Substitutions in a minibinder designed against a HicB family antitoxin

A helix-borne methionine, flanked by acidic residues, is the most distinctive feature of this site on a type II toxin-antitoxin system HicB family antitoxin from Lactobacillaceae. Alongside lie strands bearing threonines, glutamates and a tyrosine.

Target sequence: MTQDQILVYPTIFEKNTDDPSGYYYTVTSPNIDGMVTEGTTRAEAALMAVDAIATMLDGEVYPPAQDPSDWQLAANESIVTLPLT

Starting minibinder, 92 residues: MSSREKLKRLAKQYVRFMERVARGEPAIREVLRLQQELLDLVREGEVPVEDLKDLVDEMEDILDDVESKISPKTYSRVSLALNYLRRQIKKQ

Predicted complex (target, then binder):
């Protein structure tokens, strides 16, 4: 079943490999000031990011989704669009 | 506003918002926005790295001072953002 409306936000997943125990992902978004979270897998990082976005937007007017095509990404960064609901 | 004035303002606001969080007020996103504002200063590259490190050290001290008064989830969220900020400063 397709939802009538889905809130989605672009995020940046950064793969960090400087930890001796392995690698992990940090998730931020220029669209959501102050949102940052982590996960040891991409799936975990995505789940934590949805929760973090909800924290930042609780009680706020939801900002429009930005166009990430002009964001400057490092080599270890990628765009992941995450549905909020 | 000069870099030093911005850092002084950030420190004062951080104390104020962390005190509100410690009292149970819903101020966590204001704290995280201040940390984002500092990240923006790091990325601009016009503030000496030592001054940025000193401010982050002060912010961490303030967080530690209130740790017993805030939930583990709140502590983890703020601490995680501070750790991210430290890593961004090292990249400078």
């Amino acid at each position: 079943m397709t939802q009538d409306q889905i809130l989605v936000y672009p995020t940046i997943f950064e793969k960090n490999t400087d930890d001796p125990s392995g690698y992990y992902y940090t998730v931020t978004s220029p669209n959501i000031d102050g949102m940052v979270t982590e996960g040891t897998t991409r799936a975990e990082a995505a789940l934590m990011a949805v929760d973090a976005i909800a924290t930042m937007l609780d009680g706020e007017v939801y900002p429009p989704a930005q166009d990430p095509s002009d964001w400057q990404l490092a080599a270890n960064e990628s765009i992941v669009t995450l549905p909020l609901t | 506003m000069s870099s030093r004035e911005k850092l002084k303002r950030l420190a004062k606001q951080y104390v104020r918002f962390m005190e509100r969080v410690a009292r149970g007020e819903p101020a966590i996103r204001e704290v995280l926005r201040l940390q984002q504002e500092l990240l923006d200063l790091v990325r601009e590259g016009e503030v000496p790295v030592e001054d940025l490190k000193d401010l982050v050290d002060e912010m961490e001290d303030i967080l530690d001072d209130v740790e017993s008064k805030i939930s583990p989830k709140t502590y983890s969220r703020v601490s995680l953002a501070l750790n991210y900020l430290r890593r961004q400063i090292k990249k400078q």

Binder helix 2 initially lies against target Met56 and the nearby loops, while helix 4 runs from target Asp51 across the strands to Glu14. All structures and effects on binding are a prediction model's presumably reasonable estimates, and none is measured. Each trial makes substitutions in the best binder so far, called the parent sequence.

1. F17L/Y75F alters residues in helices 1 and 4, neither in steady contact with the target. The variant scores above the starting design and becomes the parent sequence. The new side chains also stay off the interface, so contacts do not explain the gain.

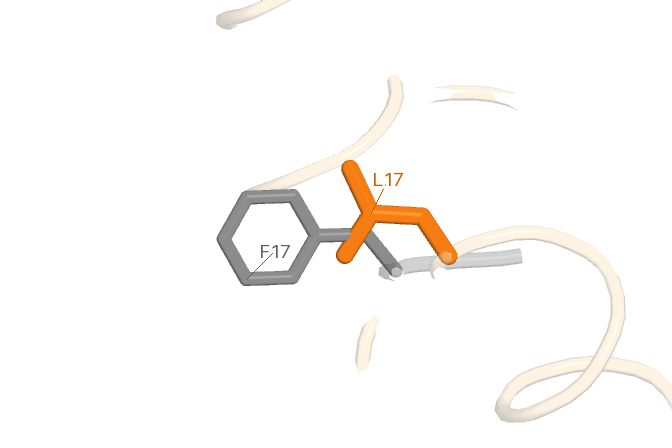
F17L, with the old side chain gray and the new one orange; target residues, blue in close-ups, are here too distant to be drawn. Only one of the repeated predictions is pictured each time, with dashes for its possible hydrogen bonds; some don't hold up in repeat predictions, and the text doesn't count them.

2. Y84N replaces a helix 4 tyrosine that rests on target Thr26, Thr28 and Val36. The result is a poorer predicted binder and is dropped. The variant cannot be placed reliably on the target. A short, polar asparagine probably cannot cover the threonine and valine methyl groups as a broad ring does.

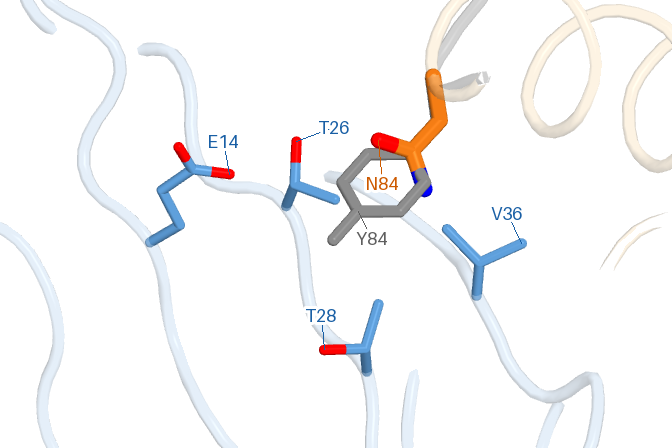
Y84N, overlaid on the parent pose, with target Glu14, Thr26, Thr28 and Val36.

3. A81G/R87E changes two helix 4 residues: Ala81 grazes target Val36, while Arg87 lies against target Tyr24 and hydrogen bonds to it and to Thr26. The pair scores far below the parent sequence and is discarded. No dependable binding mode emerges. Glutamate may be repelled by the acidic surroundings and glycine may loosen the helix, but the effects cannot be separated.

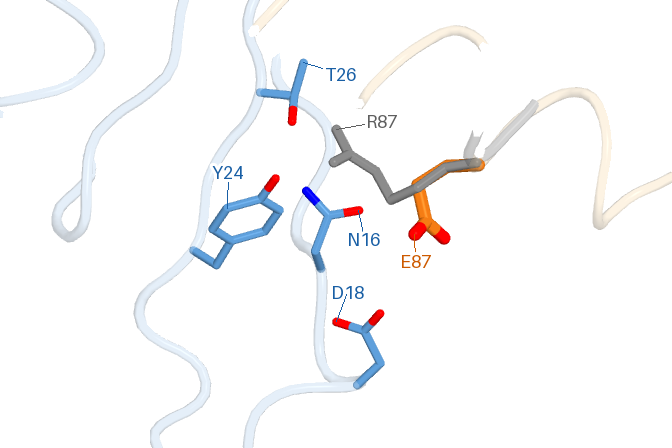
R87E, overlaid on the parent pose, with target Asn16, Asp18, Tyr24 and Thr26.

4. Q36R replaces the helix 2 glutamine that touches target loop residues Asp33 and Gly34. This gives a much poorer predicted binder, and glutamine stays. The variant's position on the target is uncertain. Although arginine complements aspartate in charge, it may be too bulky to fit against this loop.

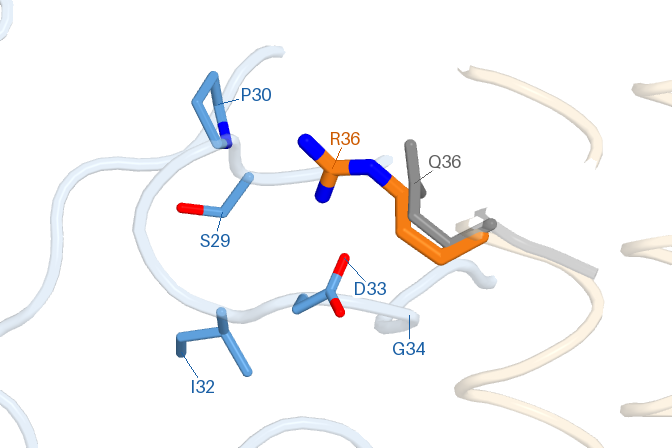
Q36R, overlaid on the parent pose, with target Ser29, Pro30, Ile32, Asp33 and Gly34.

5. L80I exchanges the helix 4 leucine lying across target Val36, Thr37 and Glu38 for its isomer. It scores above the parent sequence and is carried forward. Ile80 contacts target Thr37 and Glu38 without gaining a partner. Branching closer to the backbone may let it sit more snugly against the strand.

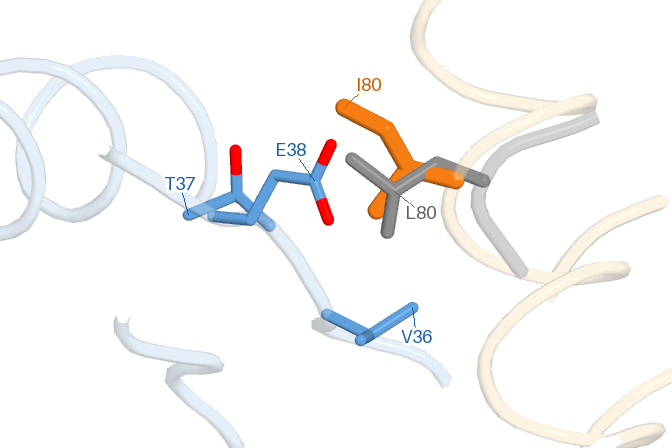
L80I with target Val36, Thr37 and Glu38.

6. L32F/R33K/I80F/K91E involves both contact helices. Binder Leu32 and Arg33 touch target Met56, Ile80 meets target Thr37 and Glu38, and Lys91 forms a salt bridge with target Glu14. The combination scores far below the parent sequence, which is retained. The complex is not confidently modelled. Crowding by the phenylalanines and repulsion between Glu91 and target Glu14 are plausible causes, though no substitution is isolated.

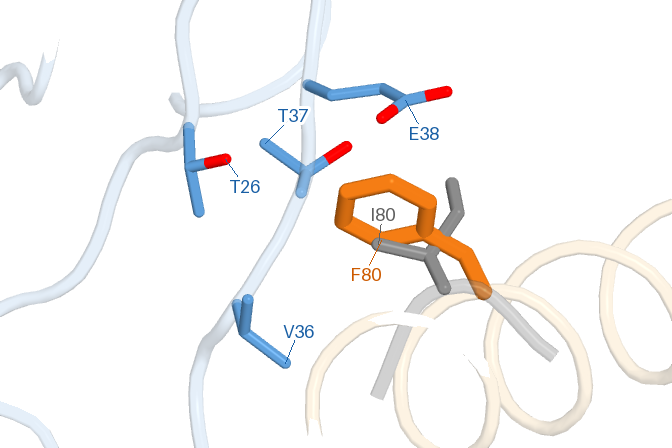
I80F with target Thr26, Val36, Thr37 and Glu38.

7. In R29K/D51E, Arg29 of helix 2 starts out touching target Met56, hydrogen bonding to the Asp58 backbone, and lying against Glu60 in a salt bridge. The binder's own Asp51, in helix 3, has no stable target contact. A better predicted binder results, and both substitutions are kept. Lys29 preserves the Met56 contact, hydrogen bond and salt bridge, suggesting that either positive side chain suits this spot. The contacts do not reveal which substitution brings the gain.

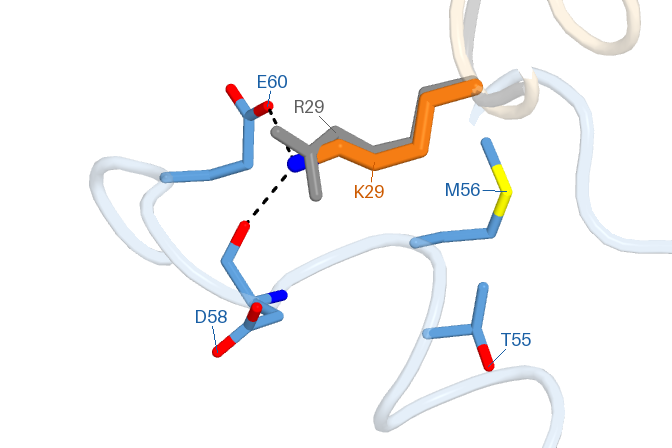
R29K with target Thr55, Met56, Asp58 and Glu60.

8. L32A/I80Y shortens the leucine against target Met56 and enlarges the isoleucine, which in this parent touches target Val36, Thr37 and Glu38. The variant scores below the parent sequence and is set aside. Ala32 reaches target Gly34 and Met56, while Tyr80 retains Thr37 and Glu38 but not Val36. Binder Arg33 loses its packing and backbone hydrogen bond with Met56, and Arg87 picks up target Asn16. Either substitution could have shifted the fit.

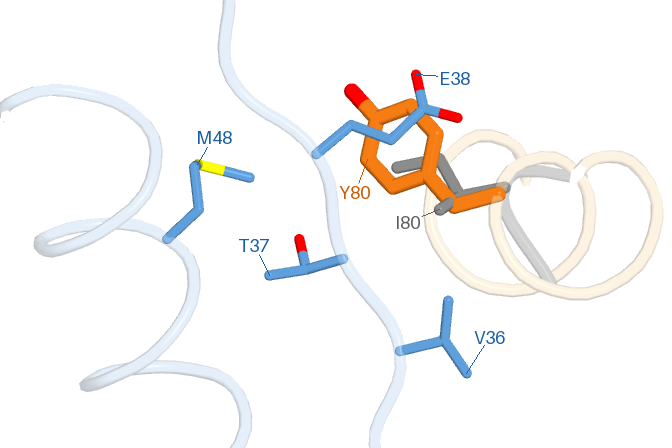
I80Y with target Val36, Thr37, Glu38 and Met48.

9. K29Y/R87F puts aromatic rings at two basic positions. Lys29 engages target Met56, Asp58 and Glu60, and Arg87 bonds to target Tyr24 and Thr26 while pairing with Glu14. This is a much poorer predicted binder and is not adopted. No reliable arrangement of the complex is found, perhaps because salt bridges are removed at both ends of the site.

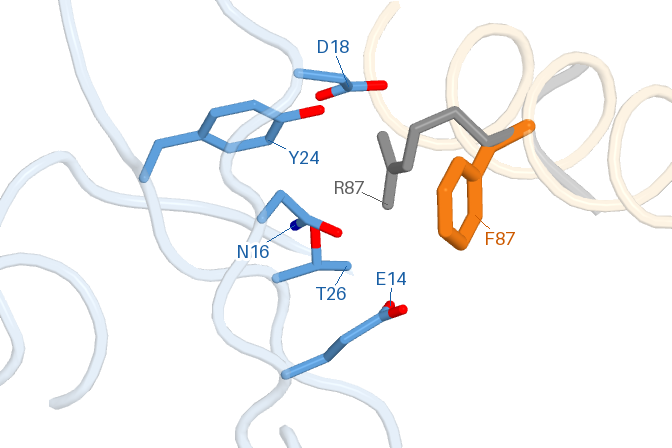
R87F, overlaid on the parent pose, with target Glu14, Asn16, Asp18, Tyr24 and Thr26.

10. K29F changes only the lysine that meets target Met56, the Asp58 backbone and Glu60. It scores far below the parent sequence, so lysine remains. Phe29 rests on target Thr55 and Met56, and binder Gln36 gains a hydrogen bond to the target Gly34 backbone. The ring can form neither the Asp58 hydrogen bond nor the Glu60 salt bridge, and nonpolar contact apparently does not compensate.

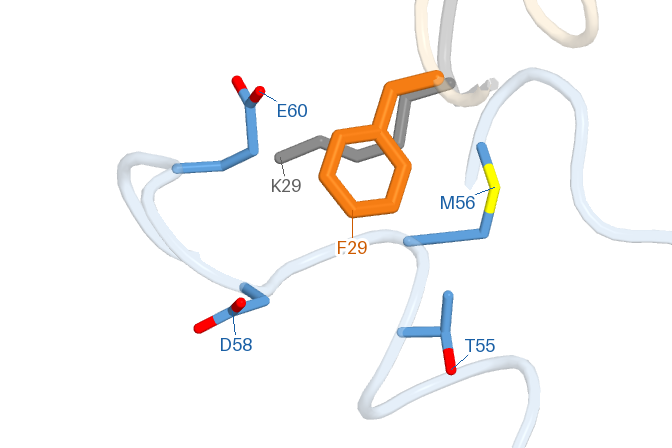
K29F with target Thr55, Met56, Asp58 and Glu60.

11. K29R/L32I/Q36N/Q88M alters the same lysine, together with Leu32 against target Met56, Gln36 against target Asp33, and Gln88, which has no steady partner. The variant is a far poorer predicted binder and is abandoned. Its placement is too uncertain for contacts to explain the loss. Since earlier parents accommodate Arg29, the other substitutions seem likelier causes, despite the conservative chemistry at positions 32 and 36.

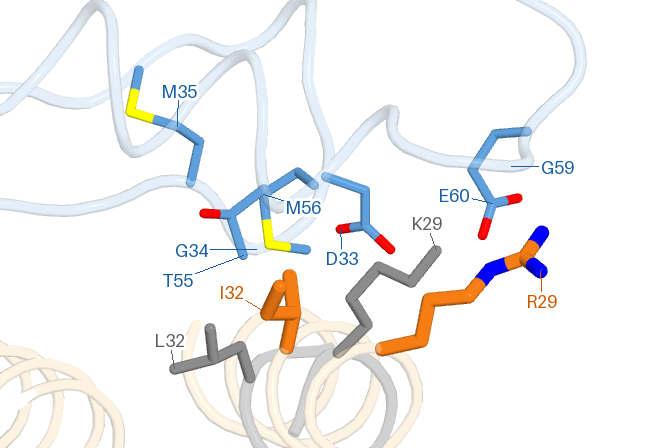
K29R/L32I, overlaid on the parent pose, with target residues including Asp33, Gly34, Thr55, Met56 and Glu60.

12. K29R/Q36E/K73R/Y84F changes Lys29 at target Met56, Asp58 and Glu60, Gln36 at target Asp33, Lys73 in its salt bridge with target Asp51, and Tyr84 on target Thr26, Thr28 and Val36. Together they score far below the parent sequence, and none is kept. Arg29, Arg73 and Phe84 retain these partners, and both arginines add target Thr55. Glu36 touches target Gly34 but brings a negative charge close to Asp33. Binder Arg33 also releases target Met56, and Arg77 loses its hydrogen bond to target Thr55. Repulsion at position 36 is a likely contributor, though it is not tested alone.

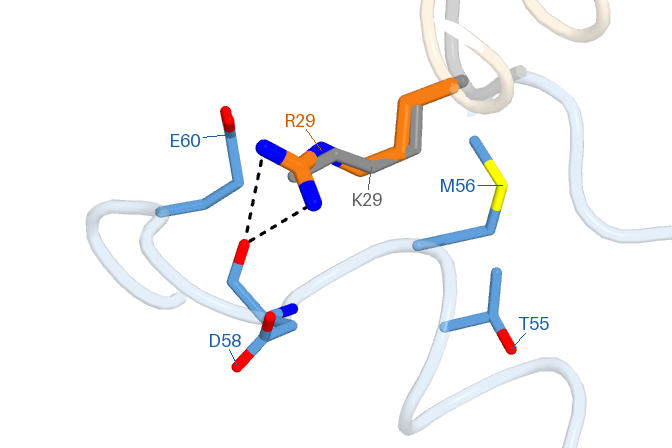
K29R with target Thr55, Met56, Asp58 and Glu60.

13. R4M/V21L/I28L/V31I alters residues in helices 1 and 2 that lack persistent target contacts. This yields a better predicted binder, which becomes the parent sequence. Only Leu28 reaches the target, brushing Thr55. So light a contact explains little, and the benefit may instead come from packing within the binder.

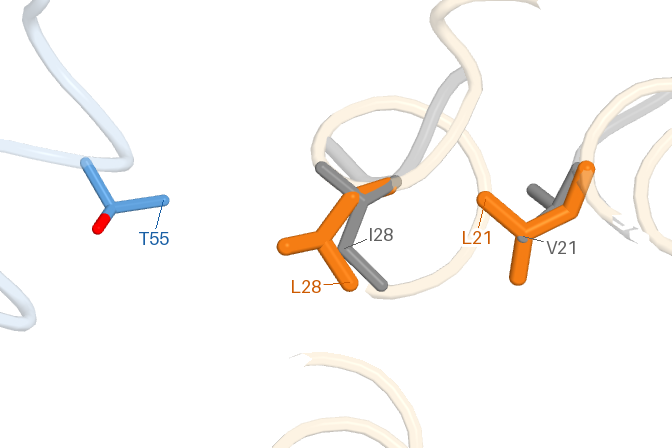
V21L/I28L with target Thr55.

14. L32S places a small polar side chain where leucine meets target Met56. The variant scores far below the parent sequence and is rejected. Ser32 touches target Gly34 and Met56, binder Gln35 and Gln36 gain contacts with Gly34, and Lys29 packs against target Glu60. However, binder Arg33 loses its hold on Met56, and Arg77 its hydrogen bond to target Thr55. The methionine probably needs a nonpolar neighbor, which would fit the smaller setback of the Ala32 variant in trial 8.

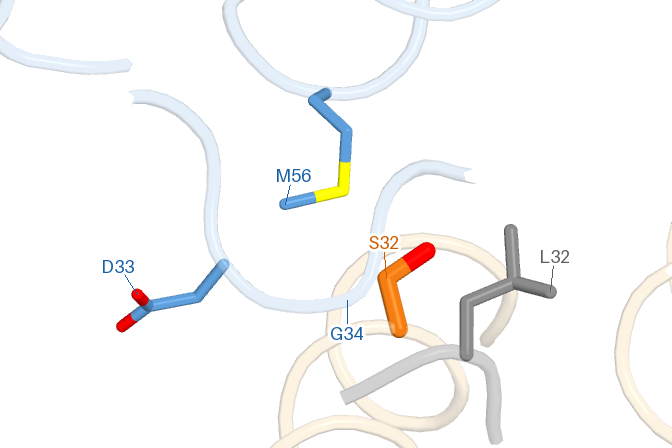
L32S with target Asp33, Gly34 and Met56.

15. L28V/I80M replaces the leucine that brushes target Thr55 and the isoleucine on target Val36, Thr37 and Glu38. The outcome is a much poorer predicted binder, leaving the parent sequence unchanged. Val28 has no steady target contact, Met80 keeps only Thr37 and Glu38, and binder Arg33 no longer packs against target Met56. Flexible methionine may fit the strand less well, or valine may weaken helix 2.

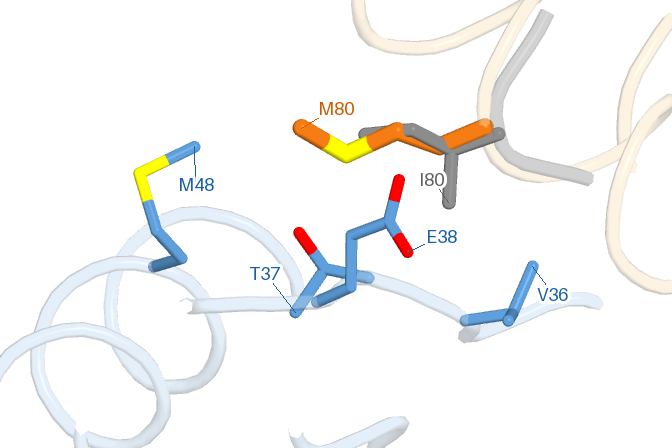
I80M with target Val36, Thr37, Glu38 and Met48.

16. S3A/L39V/K90R changes residues in helices 1, 2 and 4, none in sustained contact with the target. The variant scores above the parent sequence and is adopted. The new residues also lack steady partners, and binder Gln36 loses its contact with target Asp33, so the interface offers no clear explanation.

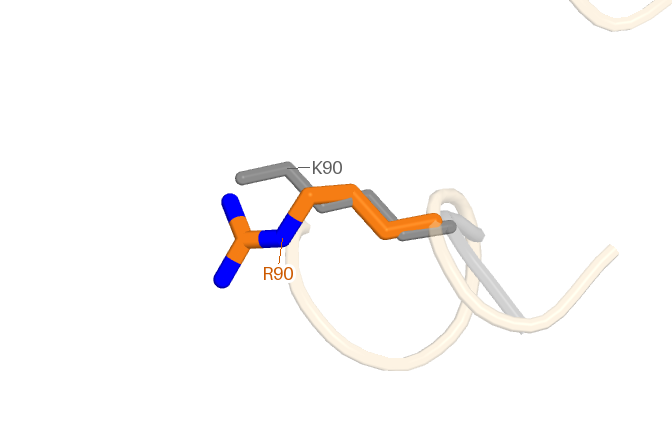
K90R, with no target residue near enough to be drawn.

The trial 16 design is the best overall and a far better predicted binder than the start, with a confidently modelled interface. It carries S3A/R4M/F17L/V21L/I28L/R29K/V31I/L39V/D51E/Y75F/L80I/K90R.

Final sequence: MSAMEKLKRLAKQYVRLMERLARGEPALKEILRLQQELVDLVREGEVPVEELKDLVDEMEDILDDVESKISPKTFSRVSIALNYLRRQIRKQ

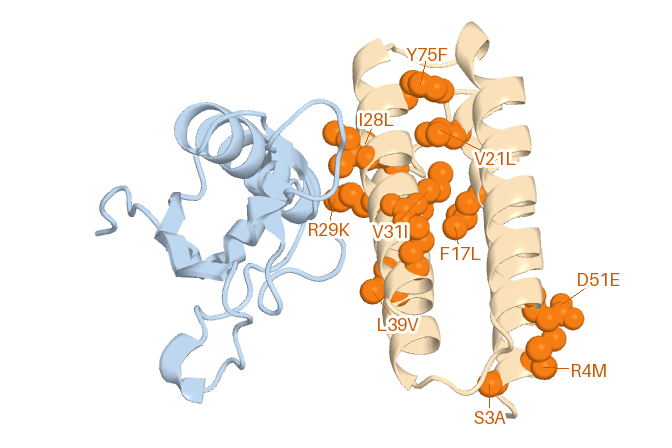
The final complex, with the target pale blue, the binder pale orange and side chains that differ from the start as orange spheres.

The predictions favor a binder that combines closely fitted nonpolar contacts with positive charges facing the target's acidic residues. On helix 2, they favor a basic side chain at position 29, here lysine, for target Glu60 and the Asp58 backbone, and leucine at 32 against target Met56. Binder Arg33 also engages Met56 and Glu60. On helix 4, they favor isoleucine at 80 against target Val36 to Glu38, and a ring such as tyrosine at 84 over target Thr26 and Thr28. Binder Lys73 and Arg77 pair with target Asp51, Arg87 bonds to target Tyr24 and Thr26, and Lys91 pairs with target Glu14, although none of these is tested alone. Mostly conservative substitutions away from the interface can also help.

The predictions disfavor an aromatic residue at 29, small polar residues at 32 or 84, and arginine at 36. Less directly, from combined substitutions, they argue against acidic residues at 36, 87 or 91 and against aromatic residues or methionine at 80.